# Fitting a minibinder to the strand edge and helices of a thioesterase

The surface covered by this binder belongs to a thioesterase from a Chloroflexota bacterium. An exposed β-strand edge runs through it, with a partly nonpolar helix on one flank and an arginine-rich patch on the other. The binder is a miniprotein of 69 residues. All the structures here come from a model, and the effects on binding are predicted from those interfaces rather than measured.

Target sequence: MSVEVGMQTSWQKQVDAEMTADRWGNKGVMVLATPTLVGLLEGTAVRAIADHLEPGWATVGTHIDLRHLKATPVGDTLTLMAEVTAVDGRRVTFHVKAEDSTGVAGEGTHERVVIELARFLQRVGPTG

Starting binder: GDDDDDDELEELLERMDWPEDQQRALRRSPVKAPPPGKSARVRARLVPLRNPDGTPKAEVEVEVEVEDV

Structure prediction before any mutation:
């Protein structure tokens, strides 16, 4: 495993109607949903270290503490960022952040554990 | 941690679906986006537990809270 403190990535995603609170029961609320932001930032953490894992290895999330600071409307662009801030054996801690055109929309910490995929899939099932 | 801690953690993770369980709990929350002038804080964590027969299990605990800052 070659995951190290300081590994990081950034990418952009435009908010669309499938990403909004309206989709999840807050009818008419056409802004980025908090569950969607959590998923995007966890995915950004995965991106930050994917090329540094050996073939057959991946990560699973174990903790997140995220503040979703403001509503981001449909059509605005998120810049999604994740950086490794600590490594303790197989446990990897990230700082995660999302910005939109008006500033920081979300920020927090996230923890993932490196796992061997073959062992993990044996216990979880074929579709994992 | 040492090798024993990593093995126990990996065993716990094998029988839960962190993204699915976490997202399901978030979608049940009445807070789906920060209200005007407020923020939403999401805290989710793996909770190590035991079955009645003593075998390990894990759950995902999720808390969503509205804050003024």
């Amino acid at each position: 495993m070659s995951v190290e403190v300081g590994m990081q990535t950034s990418w952009q995603k435009q908010v669309d109607a499938e990403m909004t609170a309206d989709r999840w029961g807050n009818k008419g609320v056409m802004v980025l949903a908090t569950p969607t932001l959590v998923g995007l930032l966890e995915g950004t953490a995965v991106r930050a270290i994917a090329d540094h894992l050996e073939p057959g290895w991946a990560t699973v999330g174990t903790h997140i503490d995220l503040r979703h600071l403001k509503a981001t409307p449909v059509g605005d662009t998120l810049t999604l960022m994740a950086e490794v801030t600590a490594v303790d054996g197989r446990r990897v801690t990230f700082h995660v952040k999302a910005e939109d055109s008006t500033g920081v929309a979300g920020e927090g910490t996230h923890e993932r554990v490196v796992i061997e995929l073959a062992r993990f899939l044996q216990r979880v099932g074929p579709t994992g | 941690g040492d090798d024993d801690d990593d093995d126990e953690l990996e065993e716990l993770l094998e029988r839960m679906d962190w993204p699915e369980d976490q997202q399901r709990a978030l979608r049940r929350s009445p807070v789906k986006a920060p209200p005007p002038g407020k923020s939403a804080r999401v805290r989710a964590r793996l909770v190590p537990l035991r079955n009645p027969d003593g075998t390990p299990k894990a759950e995902v605990e999720v808390e969503v809270e509205v804050e003024d800052v």

At the start, binder residues A40, V42, A44 and L46 pair their backbones with target H68, L66, I64 and T62. The binder's first helix presents acidic side chains to target R90, R119 and R123. Its second helix sets W18 against the target strand and L26 against target P35 and V38. Each step applies a set of swaps to the current lead, meaning the best design so far.

## 1. W18F/Q23M/A33Y

For the W18F/Q23M/A33Y variant, predicted affinity stays level with that of the starting design. Binder F18 still lies against target G61, T62 and H63, but lacks the indole NH that bonds to target E42. Binder M23 trades a hydrogen bond to the backbone of target P35 for contact with target V38, and binder Y33 reaches target A21, N26, V29 and V31. The extra contact brings no net benefit, so the start remains the current lead.

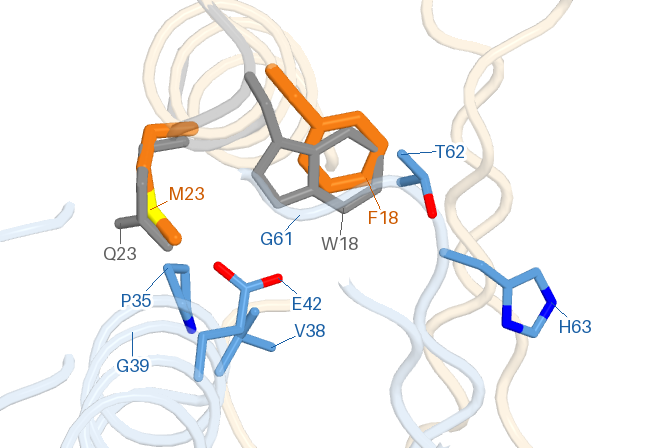
W18F and Q23M near target P35, V38, E42 and G61 to H63, with old side chains in gray, new ones in orange and target residues in blue. Here and below, any dashes link polar atoms that lie close in one sampled model; the discussion ignores those that don't recur across predictions.

## 2. W18F/L46T

With W18F/L46T present, the binder's hold on the target is expected to loosen. Binder position 18 loses touch with target E42. Binder T46 keeps its backbone bond to target T62 but gives up the leucine's packing there. Trimming two side chains that both meet T62 may be the cause, though their effects cannot be separated. The pair is dropped.

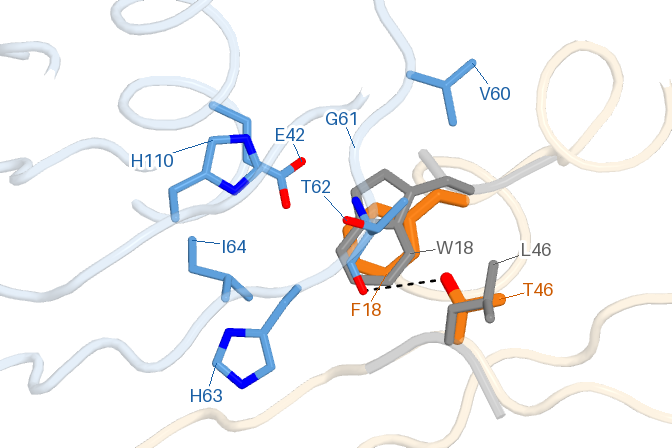
W18F and L46T beside target E42, V60 to I64 and H110.

## 3. A44K/E67M

The thing to know about A44K/E67M is that it greatly weakens the predicted interaction. The variant cannot be placed reliably, so its contacts are unknown. In the current lead, binder A44 pairs with target I64 and binder E67 forms a salt bridge with target R67. A long, charged lysine may fit poorly where the strands meet, and methionine cannot keep the bridge. Neither is kept.

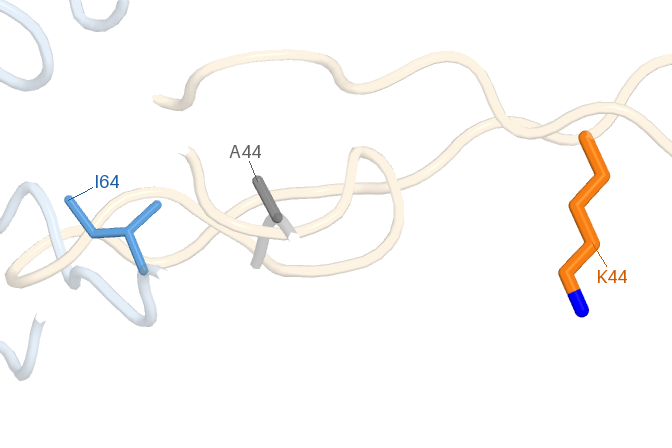
A44K beside target I64, with the variant laid onto the earlier design's pose.

## 4. E10Y/A33P/A40P

For E10Y/A33P/A40P, computed affinity falls far below that of the current lead, which stays in place. Again no dependable arrangement emerges. Tyrosine removes the charge with which binder E10 engages target R90 and R119. Proline has no amide hydrogen and suits strands poorly, so it may disrupt the pairing of binder position 40 with target H68. The other proline could also reshape the binder's loop.

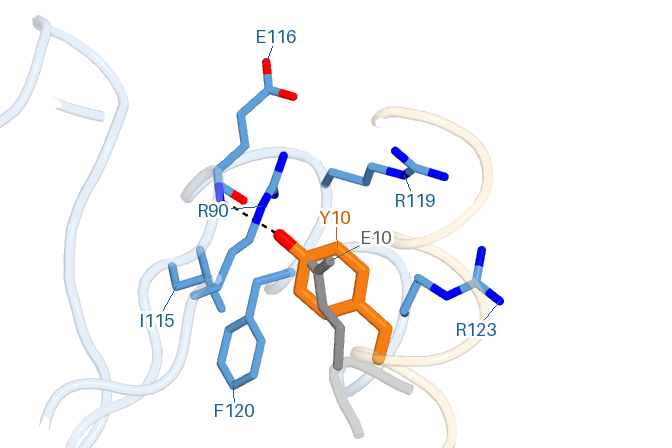
E10Y among target R90, I115, R119, F120 and R123.

## 5. E10R/W18N

Once E10R/W18N is present, the modelled hold on the target loosens. Binder R10 puts a positive charge beside target R90 and R119, where glutamate forms salt bridges. The small, polar N18 makes no lasting contact, vacating the surface that the binder's tryptophan covers. Repulsion and lost packing are both plausible causes, and the variant is set aside.

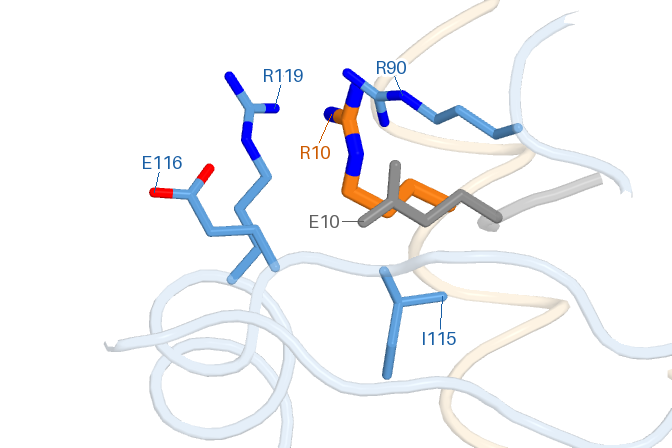
E10R near target R90, I115, E116 and R119.

## 6. R15Q/L26N

The main point about R15Q/L26N is that it sharply weakens the predicted interaction. Binder position 15 has little contact before or after, so suspicion falls on position 26. Leucine there spans target P35 and V38, whereas asparagine reaches only P35 and brings an amide to a nonpolar spot. Binder Q23 also loses target P35, and binder W18 loses target H63, suggesting a disturbance along the second helix. The current lead stands.

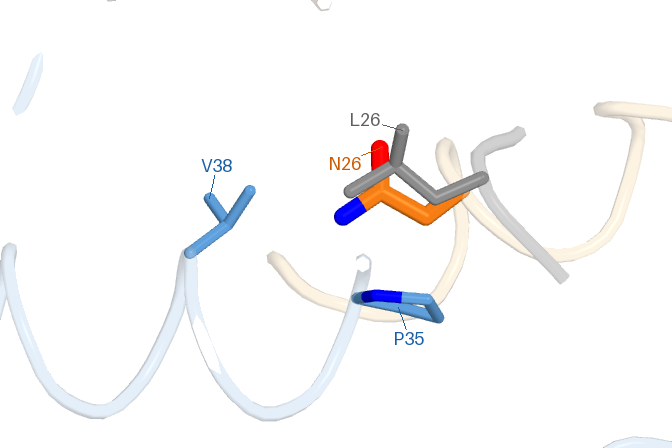
L26N against target P35 and V38.

## 7. P19H/Q22L

For the P19H/Q22L variant, predicted affinity rises relative to the current lead. Binder H19 only grazes target G39 and E42. Binder L22 gives up the glutamine's hydrogen bond to E42 and sits at the fringe of target V38 and I64, while binder W18 gains contact with I64. A more nonpolar neighbour may help seat the tryptophan, but these light contacts do not fully explain the gain. The variant becomes the current lead.

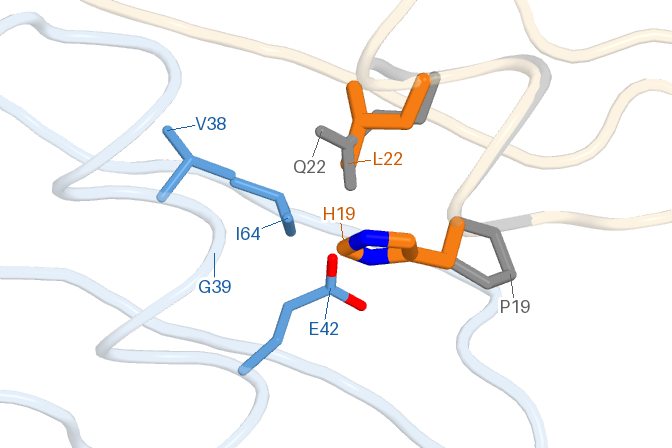
P19H and Q22L near target V38, G39, E42 and I64.

## 8. L9D/E10D/A44I

With L9D/E10D/A44I in place, the binder's hold is predicted to loosen greatly. Binder D9 gains a salt bridge to target R90 but forfeits the leucine's contact with target V113. Binder D10, one carbon shorter than glutamate, no longer bridges to target R90 and R119, and binder D7 loses R119 too. Binder I44 adds side-chain contact with target I64. The set is discarded, and it suggests that extra negative charge cannot stand in for reach and fit.

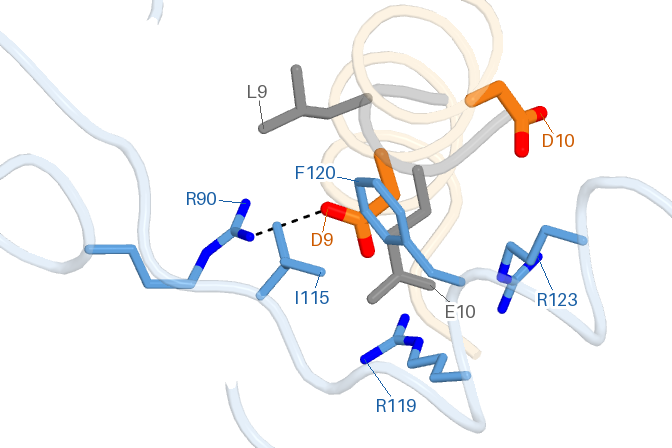
L9D and E10D near target R90, R119 and R123, with the old binder laid onto the new pose.

## 9. W18F/A33Y

The thing to know about W18F/A33Y is that it leaves the computed interaction about the same. Binder F18 loses the hydrogen bond to target E42, but binder H19 now supplies one, which may compensate. Binder Y33 spreads over target A21, N26, V29 and V31, while binder K32 loses its contact with A21. Neither swap is adopted.

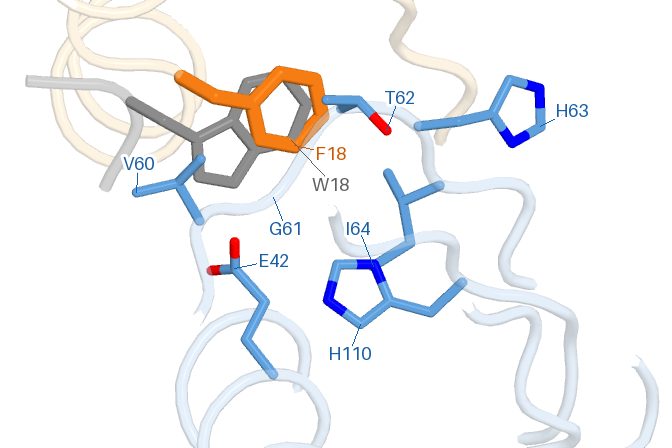
W18F beside target E42, V60 to I64 and H110.

## 10. E14S/M16V/L46T

For E14S/M16V/L46T, modelled affinity rises above that of the current lead. Binder S14 nestles against target F120 and R123. That arginine gains a salt bridge from binder E11 and a hydrogen bond to its backbone from binder R15, while binder L13 reaches target T62. A smaller residue at 14 may let the first helix settle more favorably, although no swap is tested alone.

Binder V16 has no persistent contact, and binder T46 keeps only its backbone bond to target T62. L46T also appears in step 2, so it is evidently tolerable in some company. All three swaps pass into the new current lead.

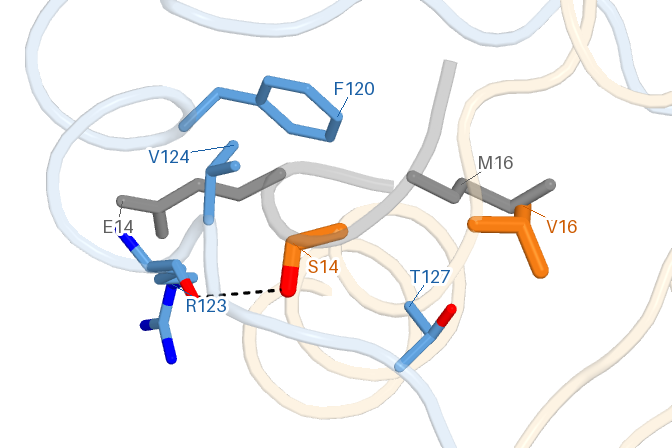
E14S and M16V with target F120, R123, V124 and T127.

## 11. W18F/A33Y

When W18F/A33Y is added to this current lead, the hold on the target is expected to stay steady. Binder F18 covers target G61 through I64, as tryptophan does, and binder H19 again bonds to target E42. Binder Y33 once more gains the patch around target V29 as binder K32 leaves target A21. The pair is not carried forward.

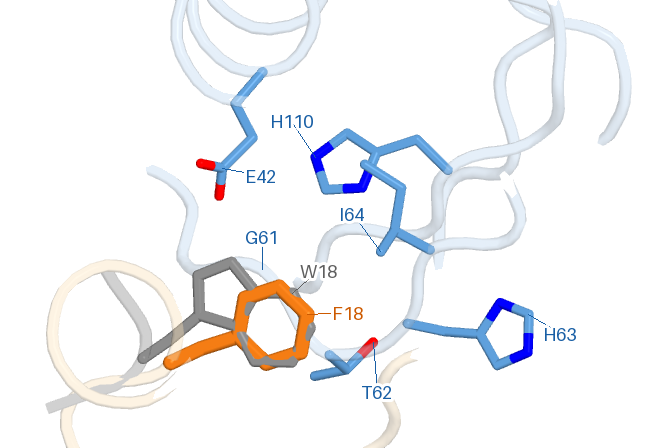
W18F with target E42, G61 to I64 and H110.

## 12. Q23M/A40V

What matters about Q23M/A40V is that it leaves the predicted interaction essentially alone. Binder M23 exchanges the hydrogen bond to target P35 for packing against target W24, P35 and V38, apparently an even trade. Binder V40 retains the backbone bond to target H68, as befits a residue at home in strands. The current lead is unchanged.

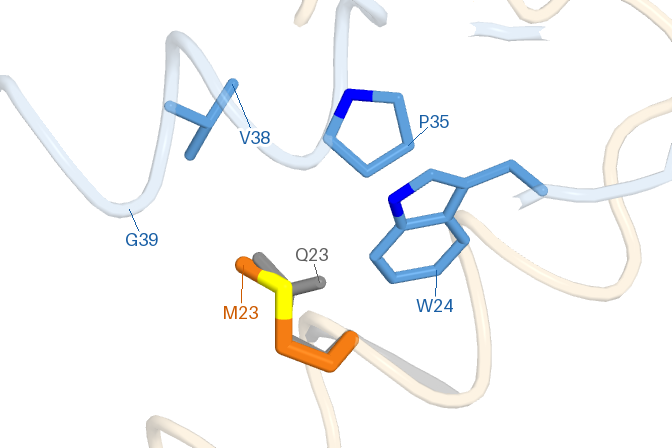
Q23M near target W24, P35, V38 and G39.

## 13. S14E/A44I/V69I

For the S14E/A44I/V69I variant, predicted affinity falls relative to the current lead. Binder E14 forms a salt bridge with target R123, but binder D7 and E10 lose theirs to that residue, and binder R15 loses its hydrogen bond. One ion pair may thus displace a better network. Binder I44 presses against target I64 and could share the blame, while binder position 69 remains marginal to the interface. None is kept.

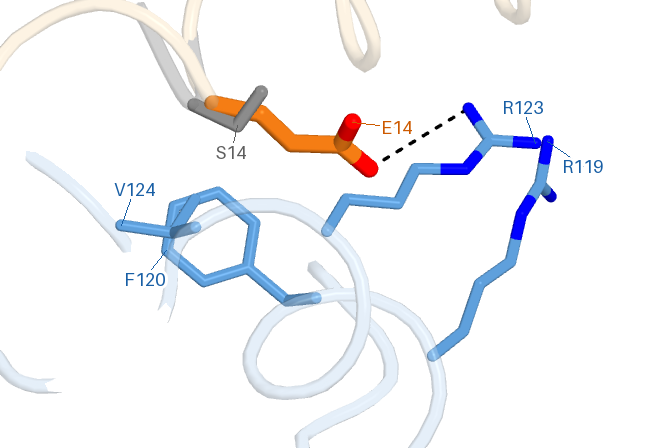
S14E beside target R119, F120, R123 and V124.

## 14. G1S/W18F/E63T

With G1S/W18F/E63T present, the computed hold on the target is about as firm as before. Binder positions 1 and 63 make no sustained contact in either form. Binder F18 stays against the target strand, with binder H19 taking up the bond to target E42. The current lead is retained.

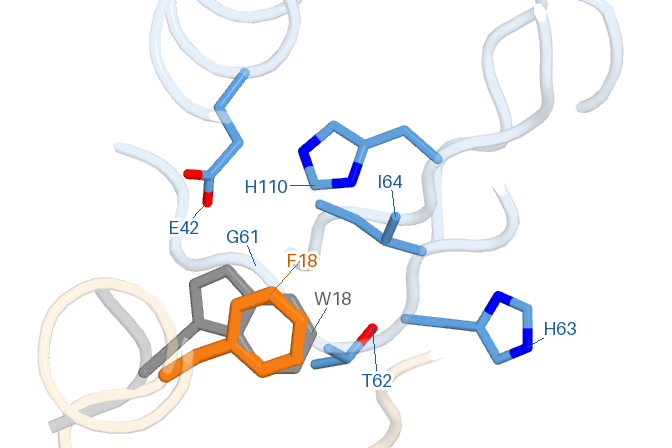
W18F against target G61 to I64, with target E42 and H110 also drawn.

## 15. D6A/Q23M/A33Y

The thing to know about D6A/Q23M/A33Y is that it makes little difference to the modelled interaction. Binder A6 still touches target R90, without the salt bridge. Binder M23 meets target V38 instead of bonding to target P35, and binder Y33 rests on target A21, V29 and V31. Either the lost polar bonds matter little or the new packing offsets them. These swaps are left behind.

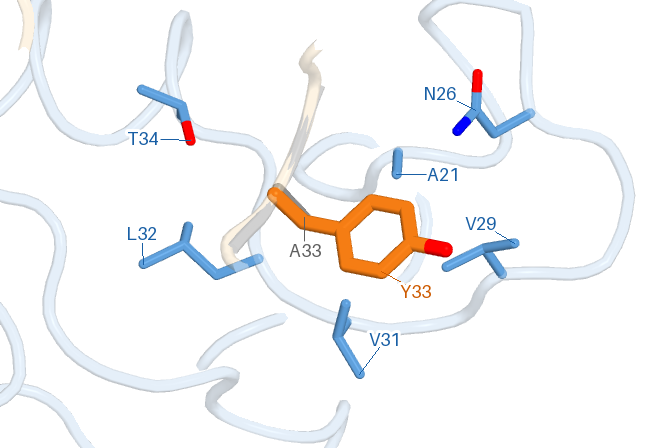
A33Y near target A21, N26, V29, V31, L32 and T34.

## 16. W18F/Q23M

For W18F/Q23M, expected affinity stays level with that of the current lead, which keeps its place. Both binder side chains give up hydrogen bonds, but F18 still covers the target strand and M23 leans on target P35 and V38. Binder H19 again bonds to target E42. Neither original hydrogen bond seems indispensable.

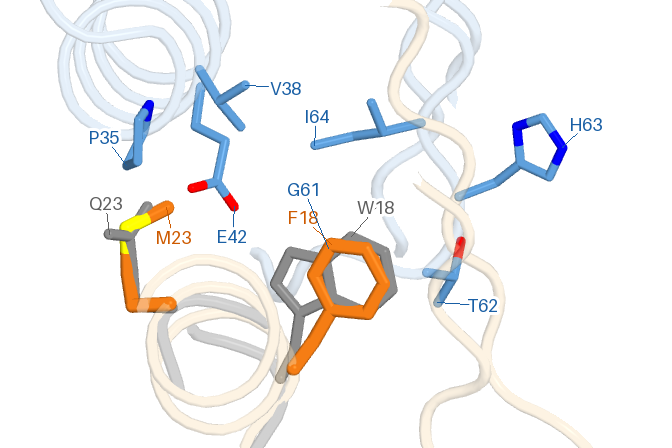
W18F and Q23M with target P35, V38, E42 and G61 to I64.

## 17. W18F/A40V

With W18F/A40V in place, the binder is predicted to keep much the same hold. Binder V40 preserves the pairing with target H68, and binder F18 and H19 between them engage the target strand and target E42. The interface is largely reproduced, and the current lead stays.

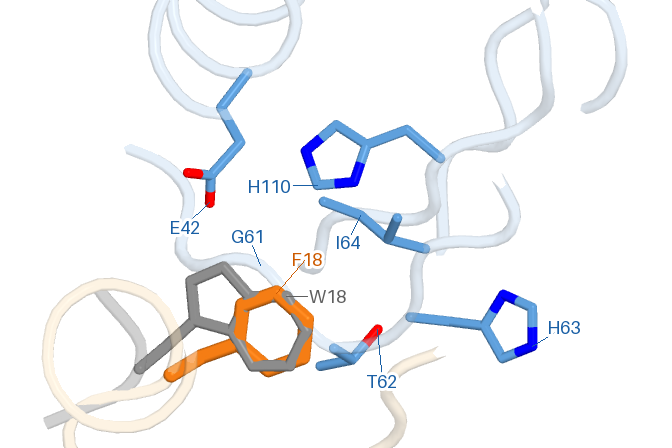
W18F among target E42, G61 to I64 and H110.

## What the target wants from a binder

The best design overall comes from step 10. It carries E14S/M16V/P19H/Q22L/L46T and is predicted to bind better than the start.

Final binder: GDDDDDDELEELLSRVDWHEDLQRALRRSPVKAPPPGKSARVRARTVPLRNPDGTPKAEVEVEVEVEDV

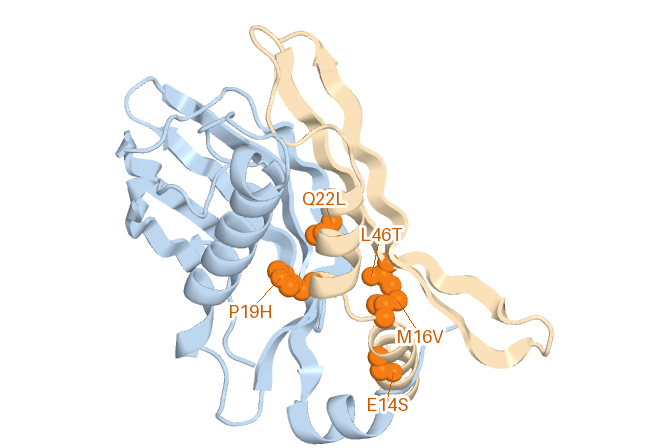
The whole final complex, with the target in pale blue, the binder in pale orange and side chains that differ from the start as orange spheres.

The predictions favor a binder strand whose positions 40 to 46 pair with the target edge from H68 to T62. Alanine or valine serves at binder position 40, and alanine is the safest choice at 44. Proline at 40, and lysine or isoleucine at 44, appear only in variants predicted to be weaker, though always alongside other swaps.

Beside the strand, the predictions favor nonpolar cover from the binder: an aromatic ring at 18, either tryptophan or phenylalanine, leucine at 26 over target P35 and V38, and leucines at 9 and 13 against target V113. Small polar replacements at 9, 18 and 26 are best avoided. Binder H19 and L22 help as a pair, whereas added nonpolar contact at 23 and 33 brings no evident gain.

At target R90, R119 and R123, the predictions favor an acidic binder helix with glutamate at 10 and, as far as combined swaps can show, a small residue such as serine at 14. Variants that shorten, remove or reverse the acid at 10 all have lower predicted affinity. Where each charge sits appears to matter more than how many the helix carries.